The target is Retrovirus-related Pol polyprotein from transposon TNT 1-94, from Mesangiospermae, possibly just one domain of it: MAMESSFVQPSVPKFDGYYDHWAMLMENFLRSKEYWNVVENGIPAAAEGGVLTEVQKKHIEDQKLKDLKAKNYLFQALDRSVLETILNKETSKSIWDSMRQKHQGATRVKQSHLQALRKEFENS

The starting design is a 64-residue minibinder: PIDPERLVRGAVEIQLAEGRDDPEGRAFWREAERRFARRLGISRREFRRLARRAMRELRAEAAQ

This is the structural model for those sequences.
Amino acid sequence: MAMESSFVQPSVPKFDGYYDHWAMLMENFLRSKEYWNVVENGIPAAAEGGVLTEVQKKHIEDQKLKDLKAKNYLFQALDRSVLETILNKETSKSIWDSMRQKHQGATRVKQSHLQALRKEFENS
Amino acid sequence: PIDPERLVRGAVEIQLAEGRDDPEGRAFWREAERRFARRLGISRREFRRLARRAMRELRAEAAQ
């Protein structure tokens, strides 16, 4: 009897094979959560051999938490078959960069998919 | 190419779910409008027109 709960659910953009469209929406979603910076730039690293101040340590810890939350949203946005094509899932940045590298330019992705389907047809 | 109506609908869905009426929330939406309009190659006025249409469609679907 409840048809009004659609606006309560998370509005995470789902990847549907059209990377350019999805990436624009997903970037906006991550920006709305204030996670985009850690996705785009990664977690800040300490300078080699440097001593971190307490402020720097807290900042890095906050960024690590944001990274975990962003990664969780990316897992929600991508189905299992897509996630299995990503080799490095340690950070939200690594997942995002993998998606861009594999899928940027929707024409190349569609051509590769069509080529795989042709192979299946020819083998039968 | 990107379908402006489909993209704007997705952006409105995010805004409705995350909607904030405070100054920071309104500033975020204004920045999002600029980014989307630029990347879609449409005016901000046209973006807002599409957003109002998307809002009407989403509300009609919720009423079903």

The site centres on a helical stretch of the target, where hydrophobic Met24, Leu25 and Phe29 lie among polar and charged residues, next to a loop carrying Ser11, Pro13 and Asp16. The binder meets it mainly with its first two helices. Every structure and outcome here is a computed prediction, not an assay result.

What happens if Leu7 goes to Ile and Phe36 to Thr? Leu7, in helix 1, rests on target His21, Met24 and Leu25, while Phe36, in helix 2, covers target Met24, Leu25 and Asn28.

Result: The mutant comes out far behind in the prediction, with no reliable binding pose. Two beta-branched side chains probably fit this hydrophobic patch poorly, though their effects cannot be separated.

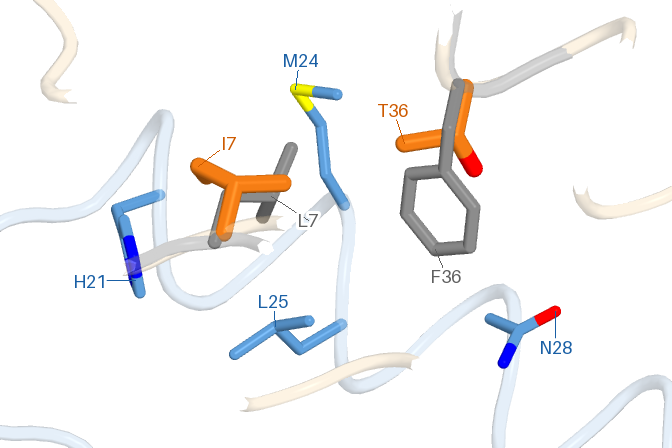
Leu7 to Ile and Phe36 to Thr (old side chains gray, new orange), with target His21, Met24, Leu25 and Asn28 in blue. Throughout, dashed lines are the polar contacts of just the one model drawn; a bond that most other predictions lack is treated as absent in the text.

How about Ile14 to Leu with Arg35 to Asn? Ile14 touches target Pro13, Leu25 and Phe29; Arg35 hydrogen-bonds to target Asn28 and lies against the like-charged target Arg31.

Result: The modelled interface deteriorates sharply. The binder shifts, Leu14 trades target Phe29 for Ser11, and Asn35 makes little contact. Glu18 also loses its salt bridge to target Lys33, a plausible part of the cost.

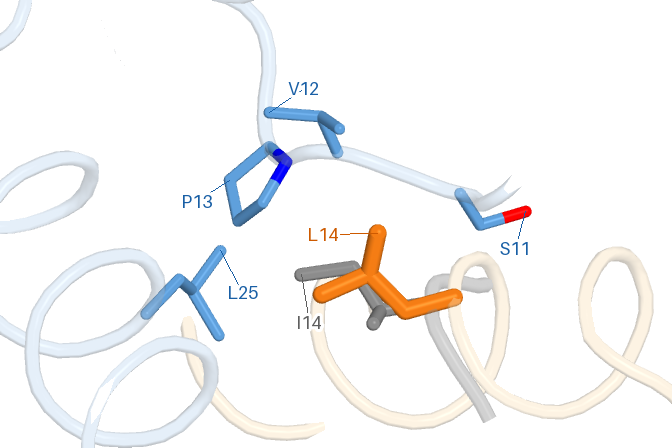
Ile14 to Leu, with target Ser11, Val12, Pro13 and Leu25.

What does reversing the charge beside target Arg31 do, swapping Arg35 to Asp?

Result: This is expected to hurt. In a shifted pose, Asp35 sits near target Glu27, apparently exchanging one repulsion for another, and Phe36 leaves target Leu25.

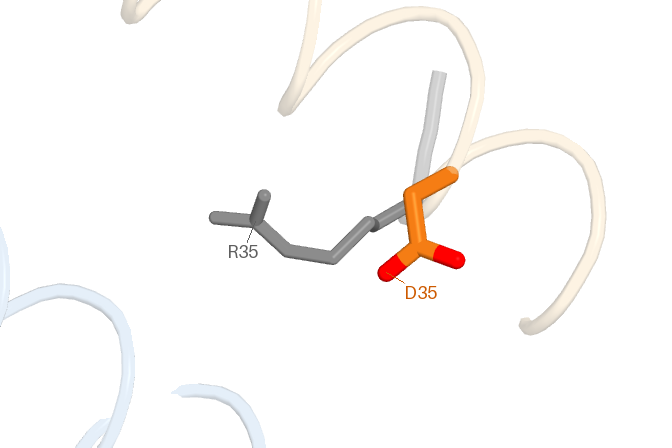
Arg35 to Asp on the binder.

What if Phe36 to Ser puts a small polar group over target Met24, Leu25 and Asn28?

Result: The swap is predicted to be strongly deleterious, and no convincing complex forms. Serine presumably leaves the hydrophobic patch uncovered.

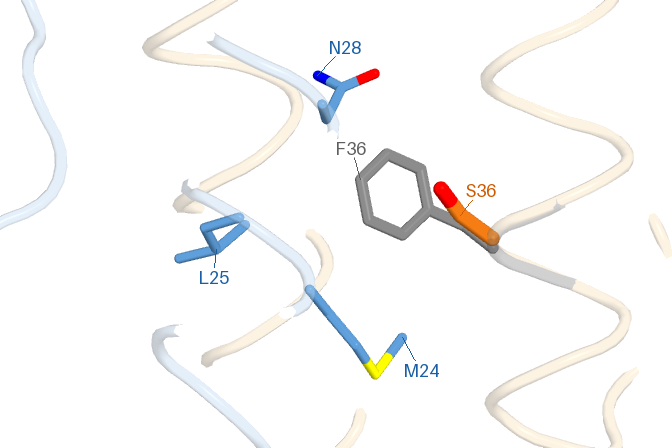
Phe36 to Ser, overlaid on the working design's pose beside target Met24, Leu25 and Asn28.

And a larger ring on that same patch, Phe36 to Trp?

Result: It comes out behind in the prediction. Trp36 touches target Met24 and Asn28 and hydrogen-bonds to the Met24 backbone, but misses Leu25, suggesting that fit matters more than bulk.

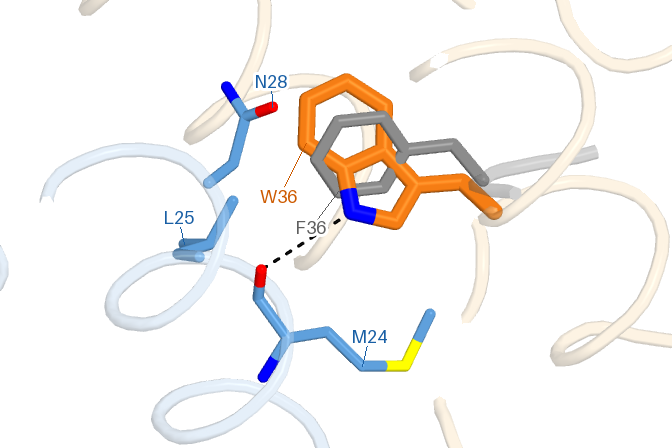
Phe36 to Trp, with target Met24, Leu25 and Asn28.

How does Arg39 to His fare? This helix 2 arginine lies on target Met24 and forms a salt bridge with target Glu27.

Result: The swap is predicted to be roughly neutral and is not kept. His39 retains the Met24 contact without the bridge, so that charge pair may contribute little.

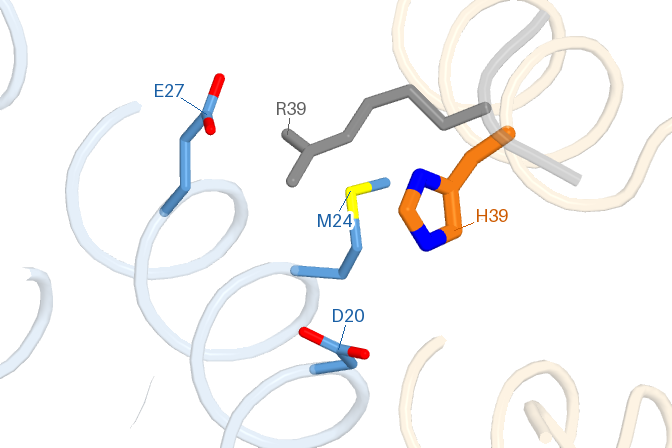
Arg39 to His, with target Asp20, Met24 and Glu27.

What comes of Gly10 to Ser plus Met55 to Arg? Gly10, in helix 1, grazes target Leu25, and Met55, in helix 3, has no lasting target contact.

Result: The modelled interface improves greatly, and this mutant becomes the working design. Ser10 settles against target Leu25, Leu40 reaches target Met24, and Arg55 stays off the interface. Serine may fill a small gap and steady the helix, but neither swap is tested alone.

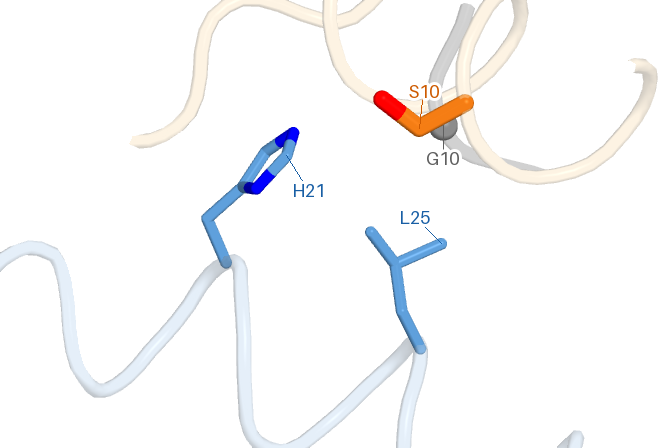
Gly10 to Ser, with target His21 and Leu25.

Does Gln15 to Asn matter, at a helix 1 position without a consistent target partner?

Result: It is expected to hurt badly. Asn15 gains a hydrogen bond to target Asn28, but other contacts rearrange: Ile14 leaves target Leu25 and Ile2 leaves target Asp20. The new bond may come at the expense of packing.

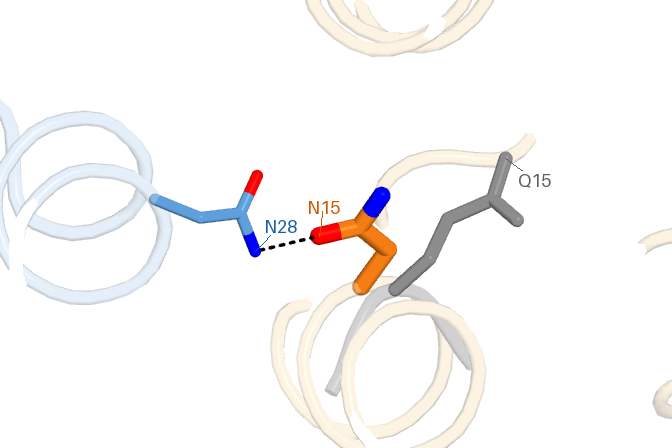
Gln15 to Asn, with target Asn28.

What about Phe36 to Ile with Arg39 to Glu? Both old residues touch target Met24, and Arg39 also pairs with target Glu27.

Result: The prediction puts this mutant far behind, without a dependable pose. Losing the ring and placing an acid near target Glu27 could both contribute.

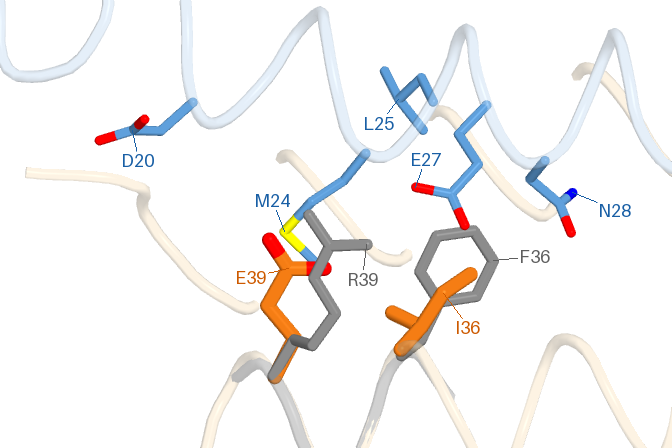
Phe36 to Ile and Arg39 to Glu, overlaid near target Met24, Leu25, Glu27 and Asn28.

Where do Ile2 to Leu and Phe28 to Glu lead? Ile2, in the opening loop, meets target Asp20, His21 and Met24; Phe28, in helix 2, meets target Asn28, Arg31 and Ser32.

Result: Together they are predicted to be highly deleterious. Leu2 loses target His21, and Glu28 keeps only target Ser32. Reduced packing at both ends of the site is the likely cause.

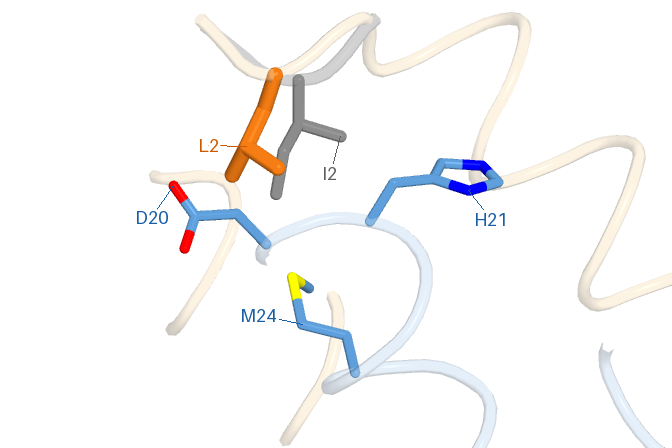
Ile2 to Leu, with target Asp20, His21 and Met24.

What follows from Ser10 to Arg and Glu61 to Ala? Ser10 sits against target Leu25, while Glu61, in helix 3, has no regular target contact.

Result: The mutant falls far behind in the prediction and cannot be placed with confidence. Crowding by arginine seems the likelier explanation, since only position 10 is at the interface.

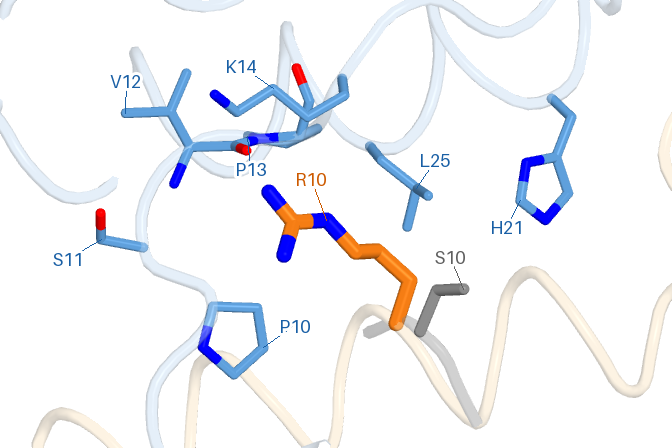
Ser10 to Arg, overlaid near target Pro10 through Lys14, His21 and Leu25.

How does Ala17 to Leu play out, where helix 1 just brushes target Gln9 and Pro10?

Result: The modelled interface deteriorates markedly. Leu17 reaches target Ser11, but Glu18 loses a hydrogen bond to target Ser32 and Leu40 leaves target Met24. The extra bulk may disturb how the binder sits.

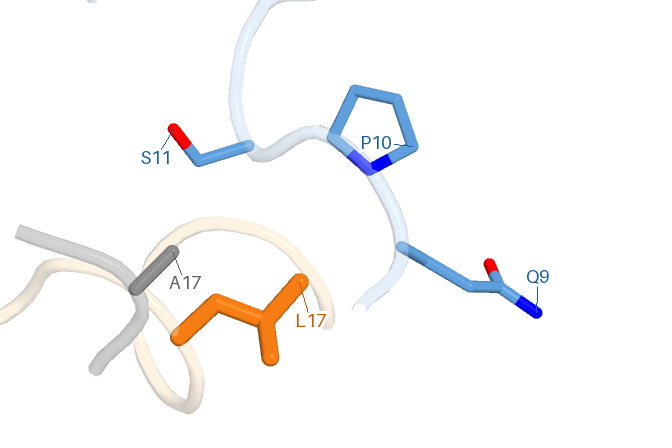
Ala17 to Leu, with target Gln9, Pro10 and Ser11.

What if Arg6 goes to Met and Arg20 to Leu? Arg6, in helix 1, forms a salt bridge with target Asp16, and Arg20, in a loop, skims target Ser32.

Result: The pair is expected to hurt considerably. Met6 only grazes target His21, while Leu20 still skims Ser32. The missing salt bridge is a reasonable suspect, though it is not isolated.

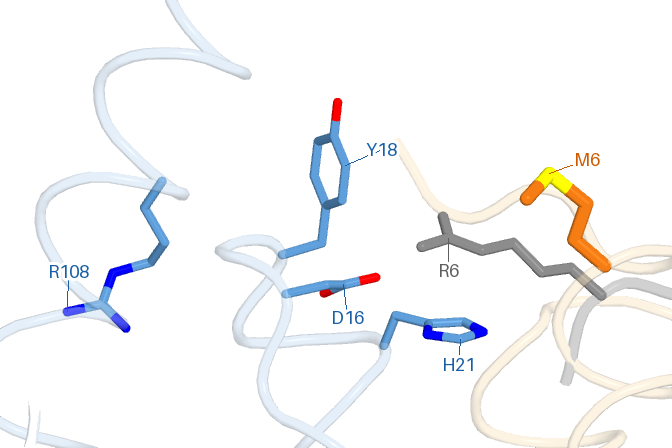
Arg6 to Met, with target Asp16, Tyr18, His21 and Arg108.

And Arg20 to Glu alone, at that same light contact with target Ser32?

Result: This mutant comes out ahead in the prediction and becomes the working design. Glu20 has no stable target partner, but helix 2 changes its contacts. Phe28 leaves target Arg31 and Ser32 for Phe29, its backbone hydrogen-bonds to target Asn28, and Glu31 meets target Arg31. The benefit appears indirect, perhaps from reducing positive charge near a basic part of the target.

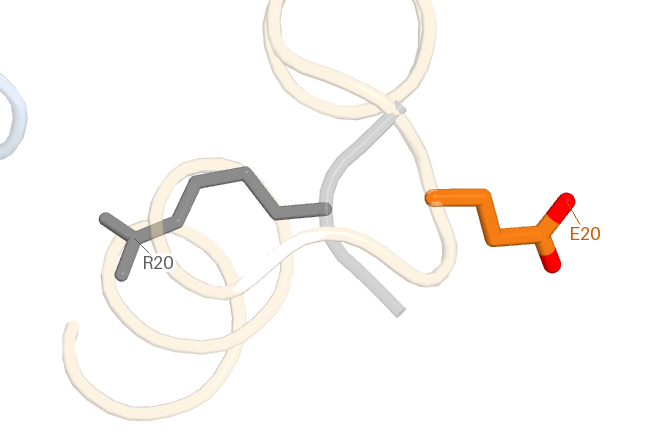
Arg20 to Glu on the binder.

What is the effect of Glu31 to Arg, now that this binder glutamate lies against target Arg31 and Ser32?

Result: It is predicted to be very deleterious. The new arginine holds neither contact, and Phe28 slips back to its earlier partners. Repulsion from the target's Arg31 would explain this.

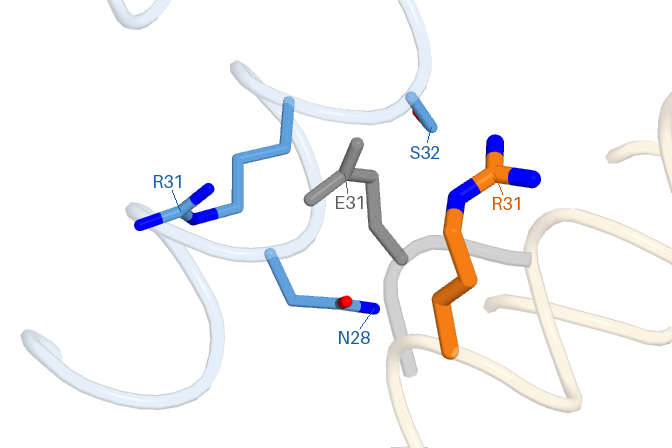
Binder Glu31 to Arg, with target Asn28, Arg31 and Ser32.

How do Ala27 to Tyr and Leu40 to Ser fare? Toward opposite ends of helix 2, Ala27 lightly touches target Ser32 and Leu40 rests on target Met24.

Result: They come out far behind in the prediction, with no trustworthy pose. Tyrosine may crowd one end, or serine may give up useful hydrophobic contact at the other.

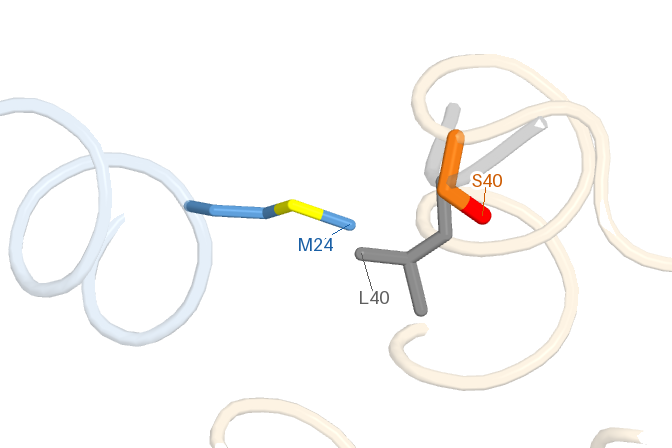
Leu40 to Ser, overlaid near target Met24.

What does Phe28 to Leu change? The ring currently lies against target Asn28 and Phe29.

Result: The modelled interface deteriorates severely. Leu28 merely brushes target Ser32, the backbone hydrogen bonds from binder positions 28 and 32 to target Asn28 vanish, and Glu31 loses its packing. The ring probably holds this part of helix 2 in place.

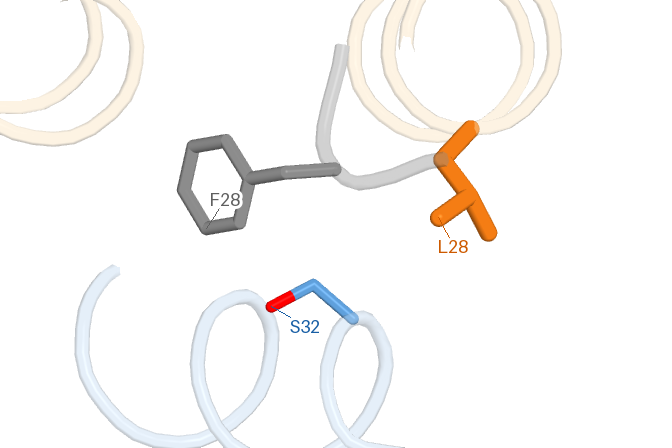
Phe28 to Leu, with target Ser32.

What does Ser10 to Arg do by itself, at the contact with target Leu25?

Result: It is expected to hurt greatly, leaving no well-defined pose. The earlier Glu61 swap is not needed for such a loss, which supports the idea that position 10 has little room.

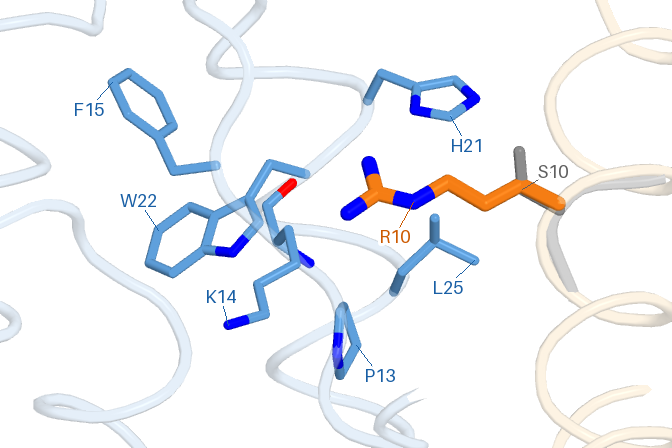
Ser10 to Arg, overlaid near target Pro13, Lys14, Phe15, His21, Trp22 and Leu25.

The best design, far ahead of the start in the prediction, carries Gly10 to Ser, Arg20 to Glu and Met55 to Arg: PIDPERLVRSAVEIQLAEGEDDPEGRAFWREAERRFARRLGISRREFRRLARRARRELRAEAAQ

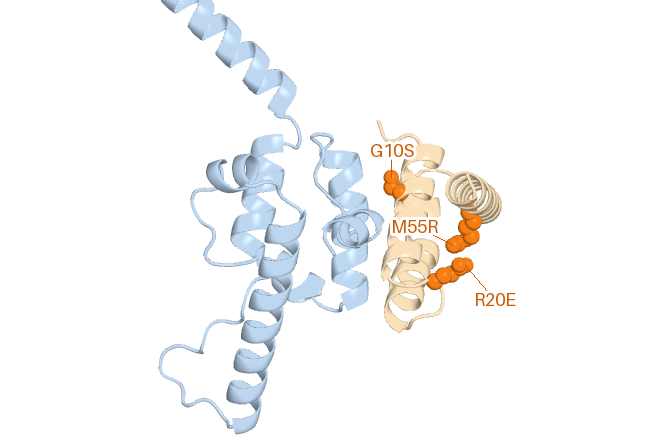
The final complex, with the target pale blue, the binder pale orange and the changed side chains as orange spheres.

So what does this target want? The predictions favor close hydrophobic packing over target Met24 and Leu25, supplied by binder Leu7, Ile14, Phe36 and Leu40. Single swaps make the clearest case for phenylalanine at 36, and for another at 28, against target Asn28 and Phe29. Small side chains suit binder positions 10 and 17, here serine and alanine.

Around that core, the predictions favor glutamate over arginine at binder positions 20 and 31, and arginine over aspartate at 35. Binder Arg6 looks worth keeping opposite target Asp16, though the evidence comes from a double swap, while position 39 tolerates histidine. They argue against replacing either phenylalanine, adding bulk at 10 or 17, or shortening Gln15. As binder Trp36 and Asn15 suggest, a new hydrogen bond can be a poor trade when contact with target Leu25 is lost.